The target is a DNA-binding XRE family transcriptional regulator from Paracoccus, or possibly one domain of it: MRFRIKEHRTRLGWTQDHLAKASGLTKGYLSLLEHGKRDPSAEALRSLAAAFGVDVTEMIEPDSAEAQDAIDHLAVYMKLDPEDKVAVSRIARKMLPNGDP

The starting binder is an antibody Fv: VH: EVQLLESGGRLVQPGGSLTLSCAASGFTFSDYPMSWLRQAPGKGLEWVSGIEPDPDNIYYAASVKGRFTISRDNSKNTLYLQMNSLTADDTAVYYCAKNLDPYIPSYGFDYWGQGTLVTVSS VL: DIQMTQSPSTLSASVGDRVNITCRASQSITNFLAWYQQKPGKAPKFLMYKASTLHTGVPSRFSGSGSGTEFTLTISSLQPDDFATYYCQHQDADSLTFGQGTKVEIK

Predicted complex (target, then binder):
């Protein structure tokens, strides 16, 4: 799975030094992430998305149709009010297959 | 358990030189950024220098840049601070500190050594 | 570049009191703030990070709040072990700044 780090940094005209300051990540880590030598942690991804001013879903380049569907669902979910997020989560959990007959 | 033990602090004359060492154990030293911090007697905390796992990524406070050199030996789990051209303003307890997270320095320093005292006096 | 200003500089309190310590940043640091406790002759002890996430082993009477430029450390019921100096700290890749400290003393 690829992450759109260099793409967003370049869009904003930022150096890696600028991104390190804005995201709170080490410069060495950012170099590893941009070169695909390491995947970002969930917290690192959130910090990068916040620094770029984008949703976390805009950080991910899906590698399958199923991954794209999951990202599309997450993008909608992230825009919901807190009460609606709770309601959607309850409905989704109720639809999970049981270890039924 | 994580342990950091500083050594090498002593009395030196102004203009002198000194090397501090910090022996690290209880974690994968080579994965973590490390820093030196200091605290002058009766004063607050001041960051001095930091070094990433990639030793080419080195940072200094303006007050020490050009005079101090941070380094690390990952095979010996040891952090160093070479201090040159010392002045009375460098008198402090020097702490070795480990960042909480290997990649996110903004999370702060979760383990600190007990400190070593450097006194610069004529 | 970024200044961290703590208030008050000194605070007198009794065991059982609720204590609030404020840290103000000269510009937005989002939630990139840590808190430390230091007793005389000892190294600083890590309390929390991301403004409000308690470090492992820190008593639940400690809490943190804030985002942007103003942050608060709260001790809900002061204990004898809590008389110390408290520092806030901000760090990004090349900027690391501590507040000047808040000393919490016995009233």
């Amino acid at each position: 799975m690829r992450f759109r780090i260099k793409e967003h940094r370049t869009r904003l005209g930022w150096t890696q030094d600028h991104l390190a300051k804005a995201s709170g990540l080490t410069k060495g880590y950012l170099s590893l992430l941009e070169h695909g030598k390491r995947d970002p942690s969930a917290e690192a991804l959130r910090s990068l998305a916040a620094a770029f001013g984008v949703d976390v879903t805009e950080m991910i380049e899906p590698d399958s149709a199923e991954a794209q569907d999951a990202i599309d669902h997450l993008a909608v979910y992230m825009k919901l009010d807190p009460e609606d997020k709770v309601a959607v989560s309850r409905i989704a959990r109720k639809m999970l297959p049981n270890g039924d007959p | 358990e994580v342990q950091l033990l500083e050594s090498g602090g002593r009395l030196v004359q102004p203009g002198g030189s000194l090397t501090l060492s910090c022996a690290a154990s209880g974690f994968t030293f080579s994965d973590y950024p490390m820093s030196w911090l200091r605290q002058a007697p009766g004063k607050g905390l001041e960051w001095v220098s930091g070094i990433e796992p990639d030793p080419d990524n080195i940072y200094y406070a303006a007050s020490v840049k050009g005079r101090f050199t941070i380094s690390r030996d990952n095979s010996k789990n040891t952090l160093y601070l070479q201090m040159n051209s010392l002045t009375a303003d460098d008198t402090a307890v020097y702490y070795c500190a480990k960042n909480l997270d290997p990649y996110i320095p903004s999370y702060g320093f979760d383990y600190w050594g007990q400190g070593t005292l450097v006194t610069v006096s004529s | 570049d970024i200044q961290m200003t703590q208030s008050p500089s000194t605070l007198s309190a009794s065991v059982g009191d609720r204590v609030n310590i404020t840290c103000r940043a000269s510009q937005s640091i989002t939630n990139f703030l840590a808190w430390y406790q230091q007793k005389p002759g000892k190294a600083p002890k890590f309390l929390m990070y991301k403004a409000s996430t308690l470090h492992t082993g820190v008593p639940s009477r400690f809490s943190g709040s804030g985002s942007g430029t103003e942050f608060t450390l709260t001790i809900s019921s002061l204990q004898p072990d809590d008389f110390a100096t408290y520092y806030c700290q901000h760090q990004d890749a090349d900027s690391l700044t501590f507040g000047q400290g808040t000393k919490v003393e016995i009233k």

The site covers target A20 to Y29, where a short loop (G24, L25, T26) joins two helices, along with nearby R38 and the helical E43, A44 and S47. Heavy-chain CDR-H3 lies across the loop, CDR-H2 meets target T26 to G28, and the light chain reaches target A20 to G24 and E43. Numbering is sequential along each chain rather than by an antibody scheme.

All structures and binding effects here come from computational prediction, and none from bench measurement. Each round mutates the template, meaning the best design so far, and is compared with it.

Round 1 makes heavy-chain P55G, at a CDR-H2 proline with no consistent target contact. The variant is predicted to bind no differently from the template and is not kept. Glycine makes no steady contact either, and the extra backbone freedom appears to matter little here.

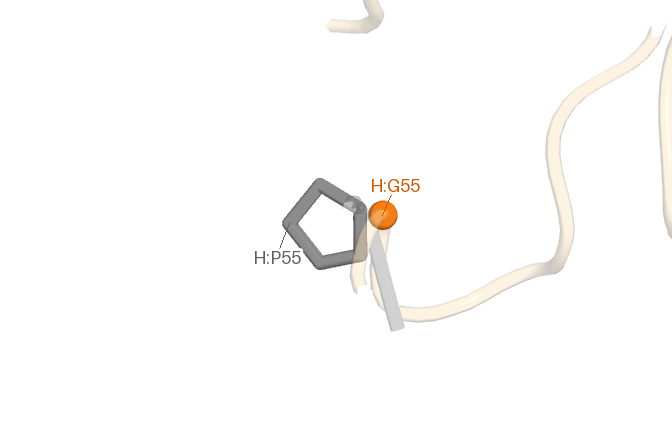
Heavy-chain P55G, with no target residue near enough to draw; close-ups show old side chains in gray, new ones in orange and target residues in blue. Throughout, dashed lines are the polar contacts of just the one model drawn; only those that persist from model to model count as bonds in the text.

Round 2 combines heavy-chain Y103L/I104G/S106N with light-chain F32D. Heavy-chain Y103 rests against target Y29 and R38 and hydrogen-bonds to R38 and the T26 backbone, I104 lies against target L25 and E43, and S106 grazes target G24. Light-chain F32 covers target S23 and G24. Modelled recognition of the target is poorer, so the template stays. The variant has no reliable binding pose. Stripping away so much nonpolar surface is a plausible cause, though no single mutation can be blamed.

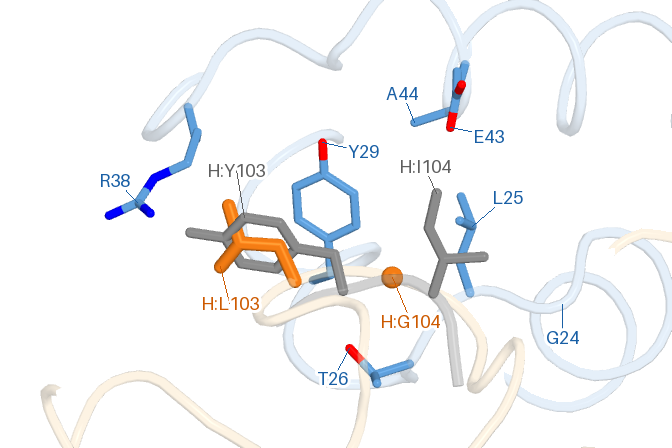
Heavy-chain Y103L/I104G overlaid on the template's pose, with target G24, L25, T26, Y29, R38, E43 and A44.

Round 3 makes light-chain D94N, at a CDR-L3 aspartate that forms a salt bridge with target K21. Per the model, this probably leaves recognition intact, and it is not adopted. Asparagine still touches the lysine without pairing charges, which suggests that the salt bridge contributes little, as is common when water can reach both partners.

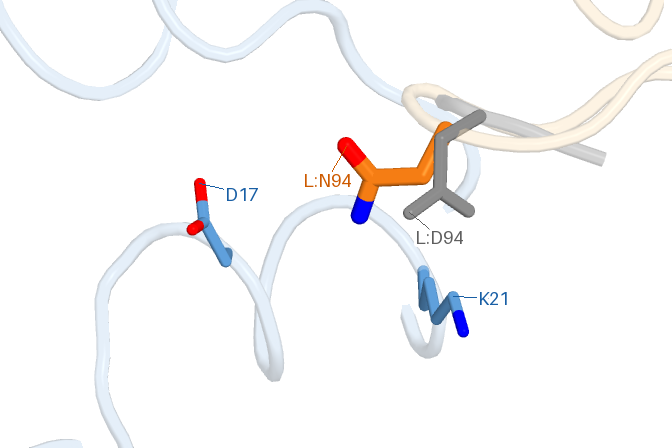
Light-chain D94N with target D17 and K21.

Round 4 makes heavy-chain S106F, where the serine only brushes target G24. The variant loses predicted affinity and is dropped. The model cannot place it with confidence. A likely reading is that this position sits too close to the target loop to fit a phenyl ring, so a faint contact need not mean spare room.

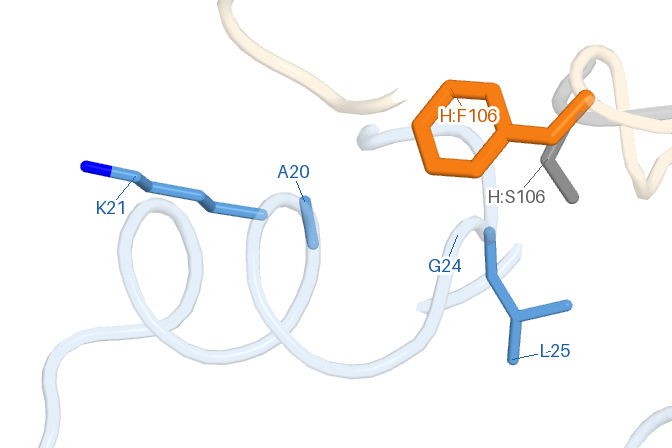
Heavy-chain S106F with target A20, K21, G24 and L25.

Round 5 makes heavy-chain Y107N, replacing a tyrosine that lies against target E43 and hydrogen-bonds to it. The sequence is expected to bind with unchanged tightness, and the template stands. Asparagine keeps the hydrogen bond, so the ring seems dispensable. Elsewhere, heavy-chain S106 bonds to the target G24 backbone and light-chain F32 reaches target A22, while heavy-chain D101 comes near the like-charged target E43. These shifts may offset one another.

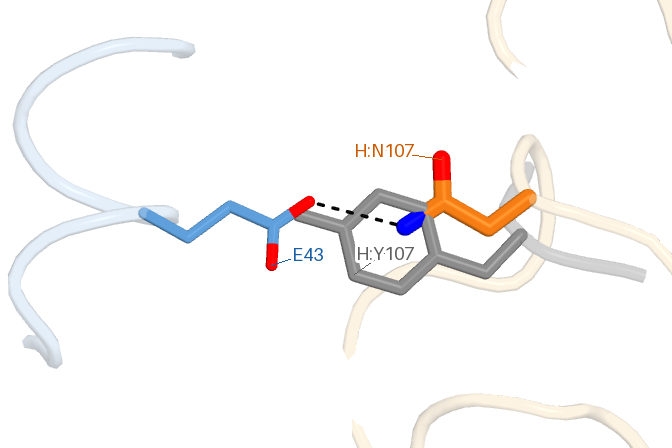
Heavy-chain Y107N with target E43.

Round 6 makes heavy-chain P102R, at a proline in marginal contact with target T26. The mutation spares computed affinity and is not carried forward. Arginine's contact is just as faint, so its length and charge apparently find no partner.

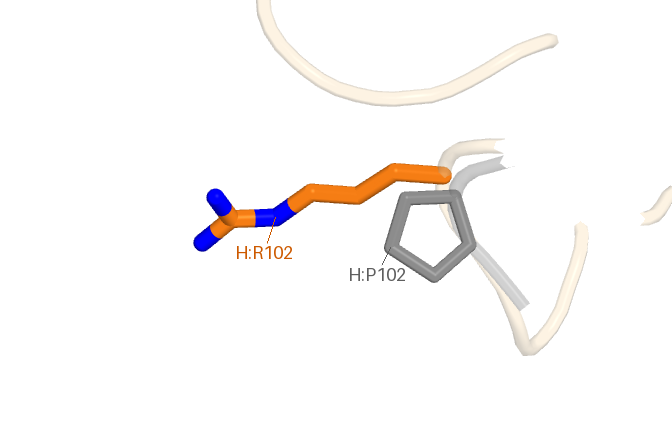
Heavy-chain P102R, with no target residue close enough to be drawn.

Round 7 combines heavy-chain E52P/I104T/S106N with light-chain F32R. Heavy-chain E52 sits against target T26 and hydrogen-bonds to the backbone of K27 and G28. Heavy-chain I104 contacts target L25 and E43, S106 skims target G24, and light-chain F32 meets target S23 and G24. The variant is a weaker predicted binder and is set aside. No dependable pose emerges. Proline cannot replace the glutamate's side-chain hydrogen bonds, and two nonpolar contacts turn polar, but these possible costs cannot be separated.

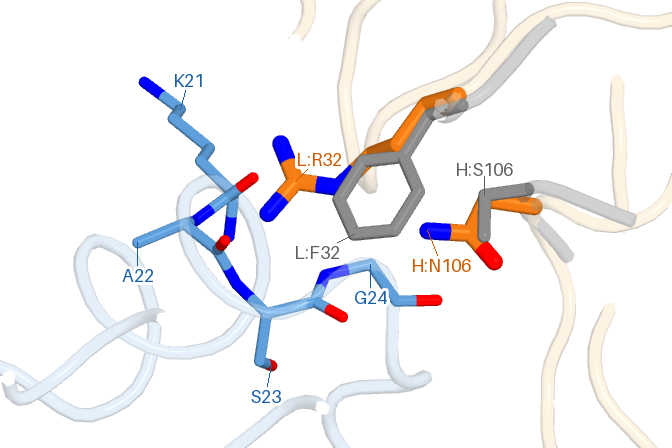
Light-chain F32R and heavy-chain S106N overlaid on the template's pose, with target K21, A22, S23 and G24.

Round 8 makes heavy-chain P105R, at a proline lying on target G24, L25 and T26. Predicted recognition improves, and the variant becomes the template. Arginine stays against target T26, and both it and heavy-chain S106 now form backbone-to-backbone hydrogen bonds with target G24. Proline lacks the amide hydrogen that other residues can donate, so the gain probably owes more to removing proline than to adding a charge.

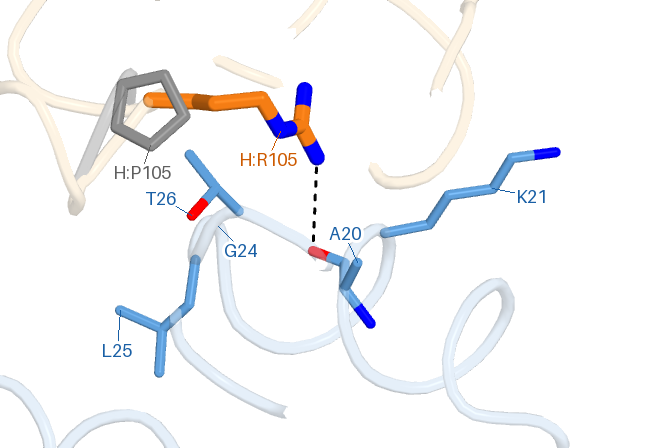
Heavy-chain P105R with target A20, K21, G24, L25 and T26.

Round 9 makes light-chain F32Y, where the phenylalanine in the current template rests on target S47. The model indicates that recognition is probably unaffected, and phenylalanine stays. Tyrosine keeps the contact and adds a hydrogen bond to that serine, which may merely replace bonds that both hydroxyls would make with water.

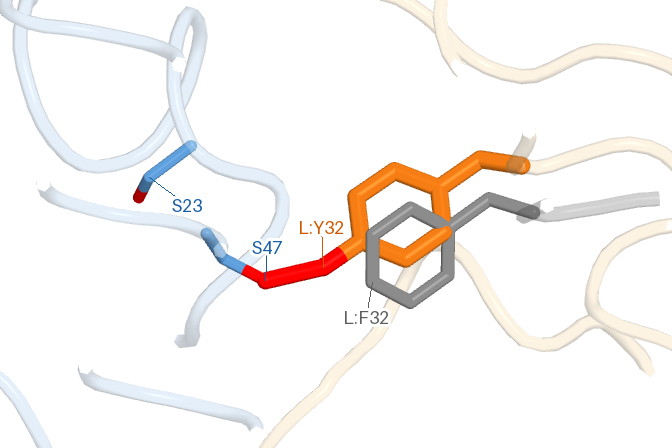
Light-chain F32Y with target S23 and S47.

Round 10 makes heavy-chain N57W, at a CDR-H2 asparagine touching target K27. The variant keeps its predicted affinity and does not displace the template. Tryptophan spreads over target K27 and G28, and light-chain D92 gains a salt bridge with target K21. The contacts do not explain why these additions bring no benefit.

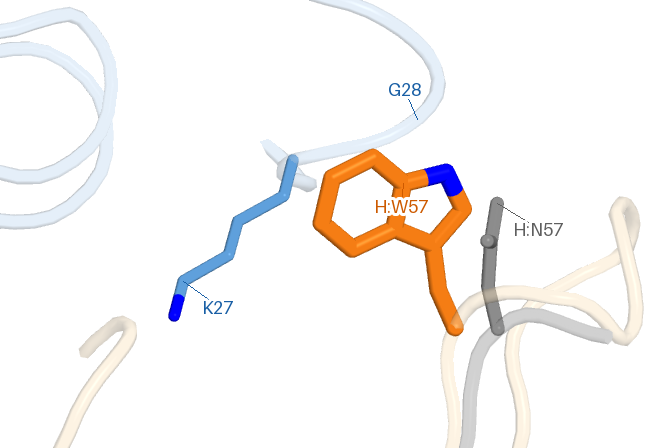
Heavy-chain N57W, with the old binder overlaid on the new pose, beside target K27 and G28.

Round 11 combines heavy-chain R105L/S106D/Y107D with light-chain D94S. Heavy-chain R105 and S106 bond through their backbones to target G24, with R105 also touching target T26. Heavy-chain Y107 hydrogen-bonds to target E43, and light-chain D94 pairs with target K21. The sequence is predicted to bind far more loosely and is discarded. It has no trustworthy pose. One aspartate could repel target E43 and the other could sit badly against the loop's carbonyl oxygens, although neither is tested alone.

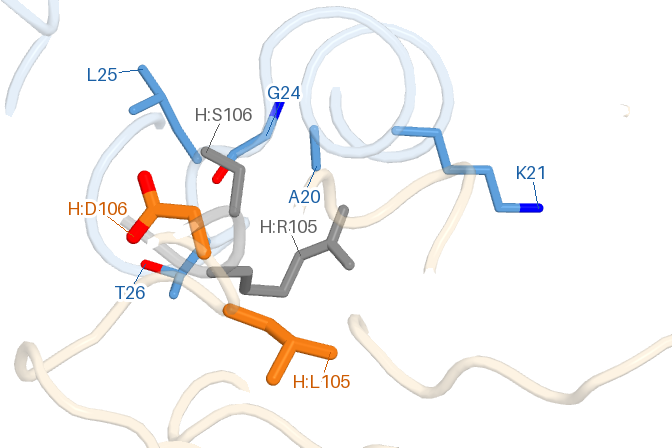
Heavy-chain R105L/S106D overlaid on the template's pose, with target A20, K21, G24, L25 and T26.

Round 12 makes heavy-chain Y103H. The tyrosine lies against target Y29 and R38, hydrogen-bonds to R38 and shares a backbone hydrogen bond with target T26. The mutation boosts modelled affinity and joins the template. Histidine retains those hydrogen bonds and the contact with target Y29, but no longer packs against R38. The smaller ring may fit more easily, though the contacts alone do not account for the gain.

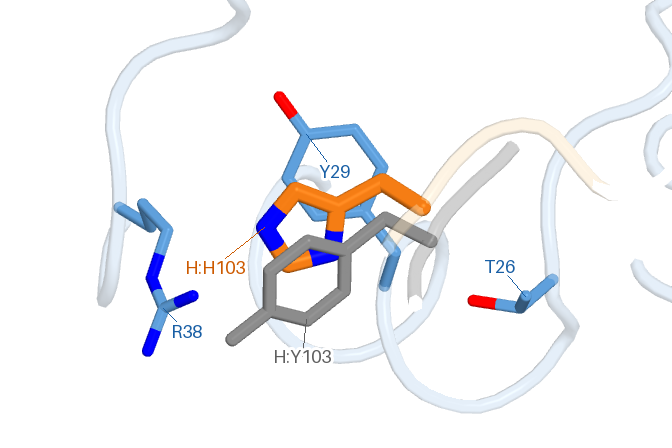
Heavy-chain Y103H with target T26, Y29 and R38.

Round 13 combines heavy-chain I104F/R105I/Y107R with light-chain F32I. Heavy-chain I104 touches target L25 and E43, R105 bonds to the target G24 backbone and touches T26, and Y107 leans on and hydrogen-bonds to target E43. Light-chain F32 now lies over target A22, S23 and G24. The variant is a stronger predicted binder, and the whole set is carried forward.

Heavy-chain F104 extends the packing to target A44 and S47, R107 forms a salt bridge with target E43, and I105 preserves the arginine's contacts, consistent with the backbone being what matters there. Light-chain I32 has no steady contact. Heavy-chain N57 picks up target K27, while H103 loses its bond to target R38. Fuller packing and charge pairing are plausible sources of the gain, but the credit belongs to the set.

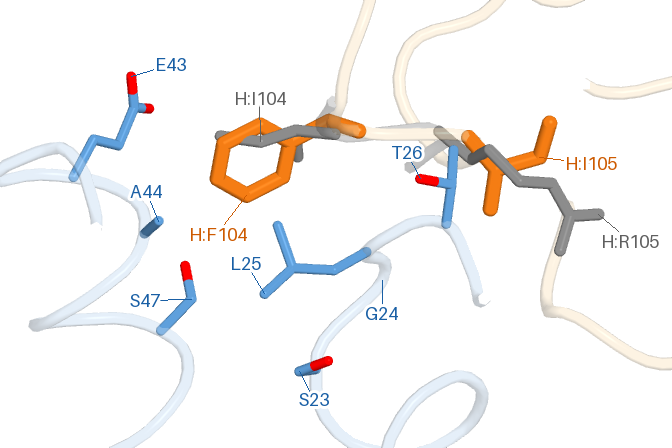
Heavy-chain I104F/R105I with target S23, G24, L25, T26, E43, A44 and S47.

Round 14 makes light-chain D92E, at an aspartate resting against target K21. Computed recognition equals that of the template, which is retained. The longer glutamate has no stable contact, and heavy-chain S106 stops packing against target G24. Neither contact seems essential.

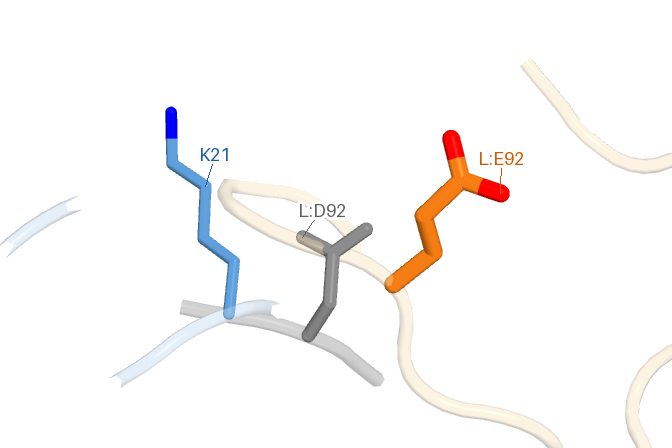
Light-chain D92E with target K21.

Round 15 makes heavy-chain H103I, where histidine touches target Y29 and shares a backbone hydrogen bond with target T26. According to the model, recognition probably holds steady, and histidine stays. Isoleucine keeps both interactions and also reaches target L25, while heavy-chain S106 loses its packing against target G24. A ring thus appears unnecessary for covering the target's tyrosine.

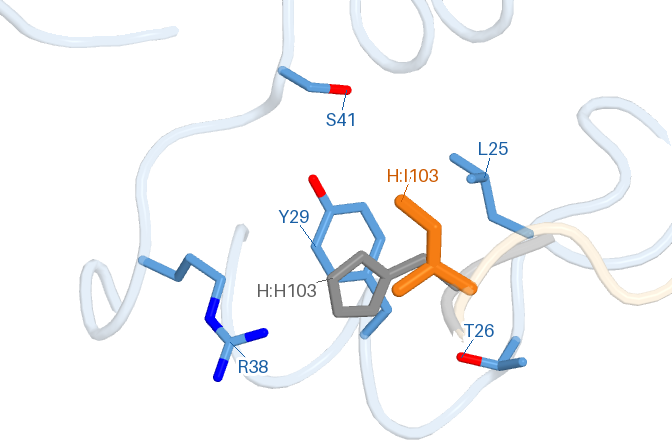
Heavy-chain H103I with target L25, T26, Y29, R38 and S41.

Round 16 combines heavy-chain F104Y/S106A/R107H with light-chain A93Y. Heavy-chain F104 lies against target L25, E43, A44 and S47, S106 touches target G24 and hydrogen-bonds to its backbone, and R107 pairs with target E43. Light-chain A93 contacts target A20 and K21. The variant loses a great deal of predicted affinity and is not kept.

Heavy-chain Y104 no longer reaches target A44 or S47, A106 touches target G24 without the hydrogen bond, and H107 reduces the salt bridge to a hydrogen bond. Light-chain Y93 instead touches and bonds to target H18, and heavy-chain I105 gains contact with target G24. The losses at the center of the site probably outweigh these additions, though each mutation's share is unknown.

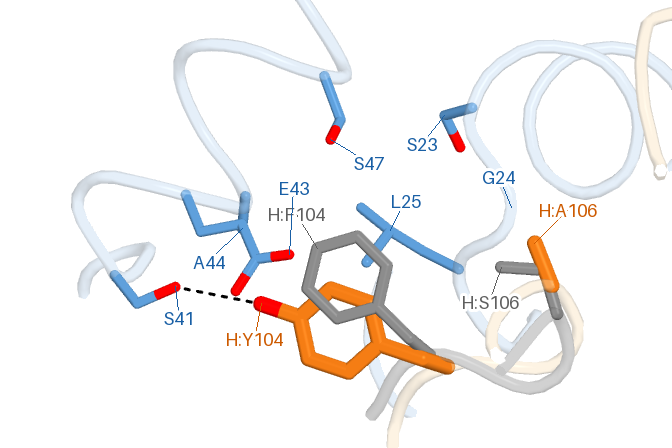
Heavy-chain F104Y/S106A with target S23, G24, L25, S41, E43, A44 and S47.

Round 17 makes light-chain D94E, at the aspartate paired with target K21. The sequence is predicted to bind about as tightly as the template and is not adopted. Glutamate only grazes the lysine. As with asparagine in round 3, giving up this salt bridge seems to cost little.

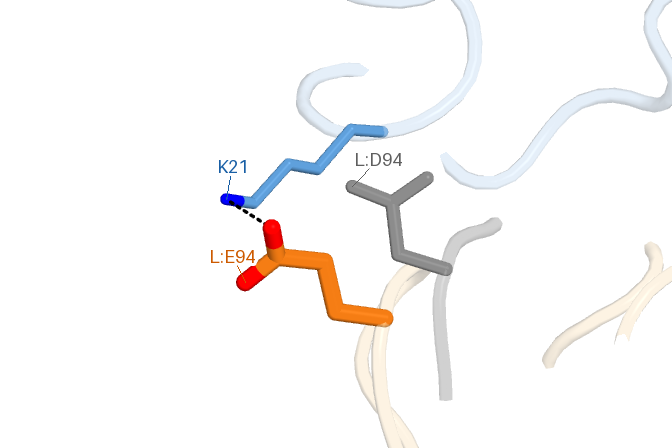
Light-chain D94E with target K21.

Round 18 makes light-chain I32F, returning an isoleucine with no steady contact to the starting residue. The mutation raises predicted affinity and is kept. Phenylalanine again covers target A22, S23 and G24. Light-chain D92 gains a salt bridge with target K21, and A93 trades target K21 for K27. The flat ring probably reaches a surface that isoleucine cannot. This suggests that round 13 gained through its heavy-chain mutations despite light-chain F32I.

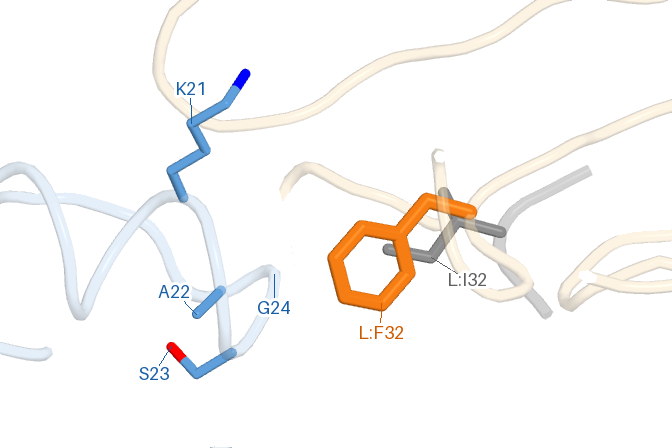
Light-chain I32F with target K21, A22, S23 and G24.

The best design is the round 18 variant, which carries heavy-chain Y103H/I104F/P105I/Y107R and the starting light chain. It is predicted to bind far better than the start, with a confidently modelled interface.

Its sequence is: VH: EVQLLESGGRLVQPGGSLTLSCAASGFTFSDYPMSWLRQAPGKGLEWVSGIEPDPDNIYYAASVKGRFTISRDNSKNTLYLQMNSLTADDTAVYYCAKNLDPHFISRGFDYWGQGTLVTVSS VL: DIQMTQSPSTLSASVGDRVNITCRASQSITNFLAWYQQKPGKAPKFLMYKASTLHTGVPSRFSGSGSGTEFTLTISSLQPDDFATYYCQHQDADSLTFGQGTKVEIK

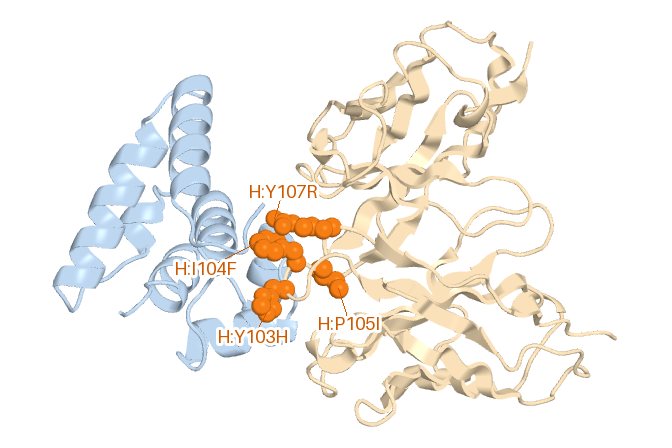
The whole final complex, with the target pale blue, the binder pale orange and side chains that differ from the start as orange spheres.

The predictions favor a CDR-H3 that pairs its backbone with the target loop, heavy-chain 103 with T26 and heavy-chain 105 and 106 with G24. That calls for a residue other than proline at heavy-chain 105, such as arginine or isoleucine, and a small serine at 106. Histidine or isoleucine at heavy-chain 103 suits target Y29. The best design also has phenylalanine at heavy-chain 104, between target L25 and the E43 to S47 helix, and arginine at heavy-chain 107, joining light-chain K50 against target E43. Those two choices are supported only in combination.

Around this core, the model favors an aromatic ring at light-chain 32. Heavy-chain E52 holds the backbone of target K27 and G28, though it is never varied alone. Light-chain D92 and D94 end up paired with target K21 and K27 respectively, but earlier substitutions there have little predicted effect, as do those at heavy-chain 55, 57 and 102. The clearest thing to avoid is bulk at heavy-chain 106. Combined variants also caution against shrinking heavy-chain 104 or making it polar, placing acids at heavy-chain 106 and 107, and putting a charge at light-chain 32.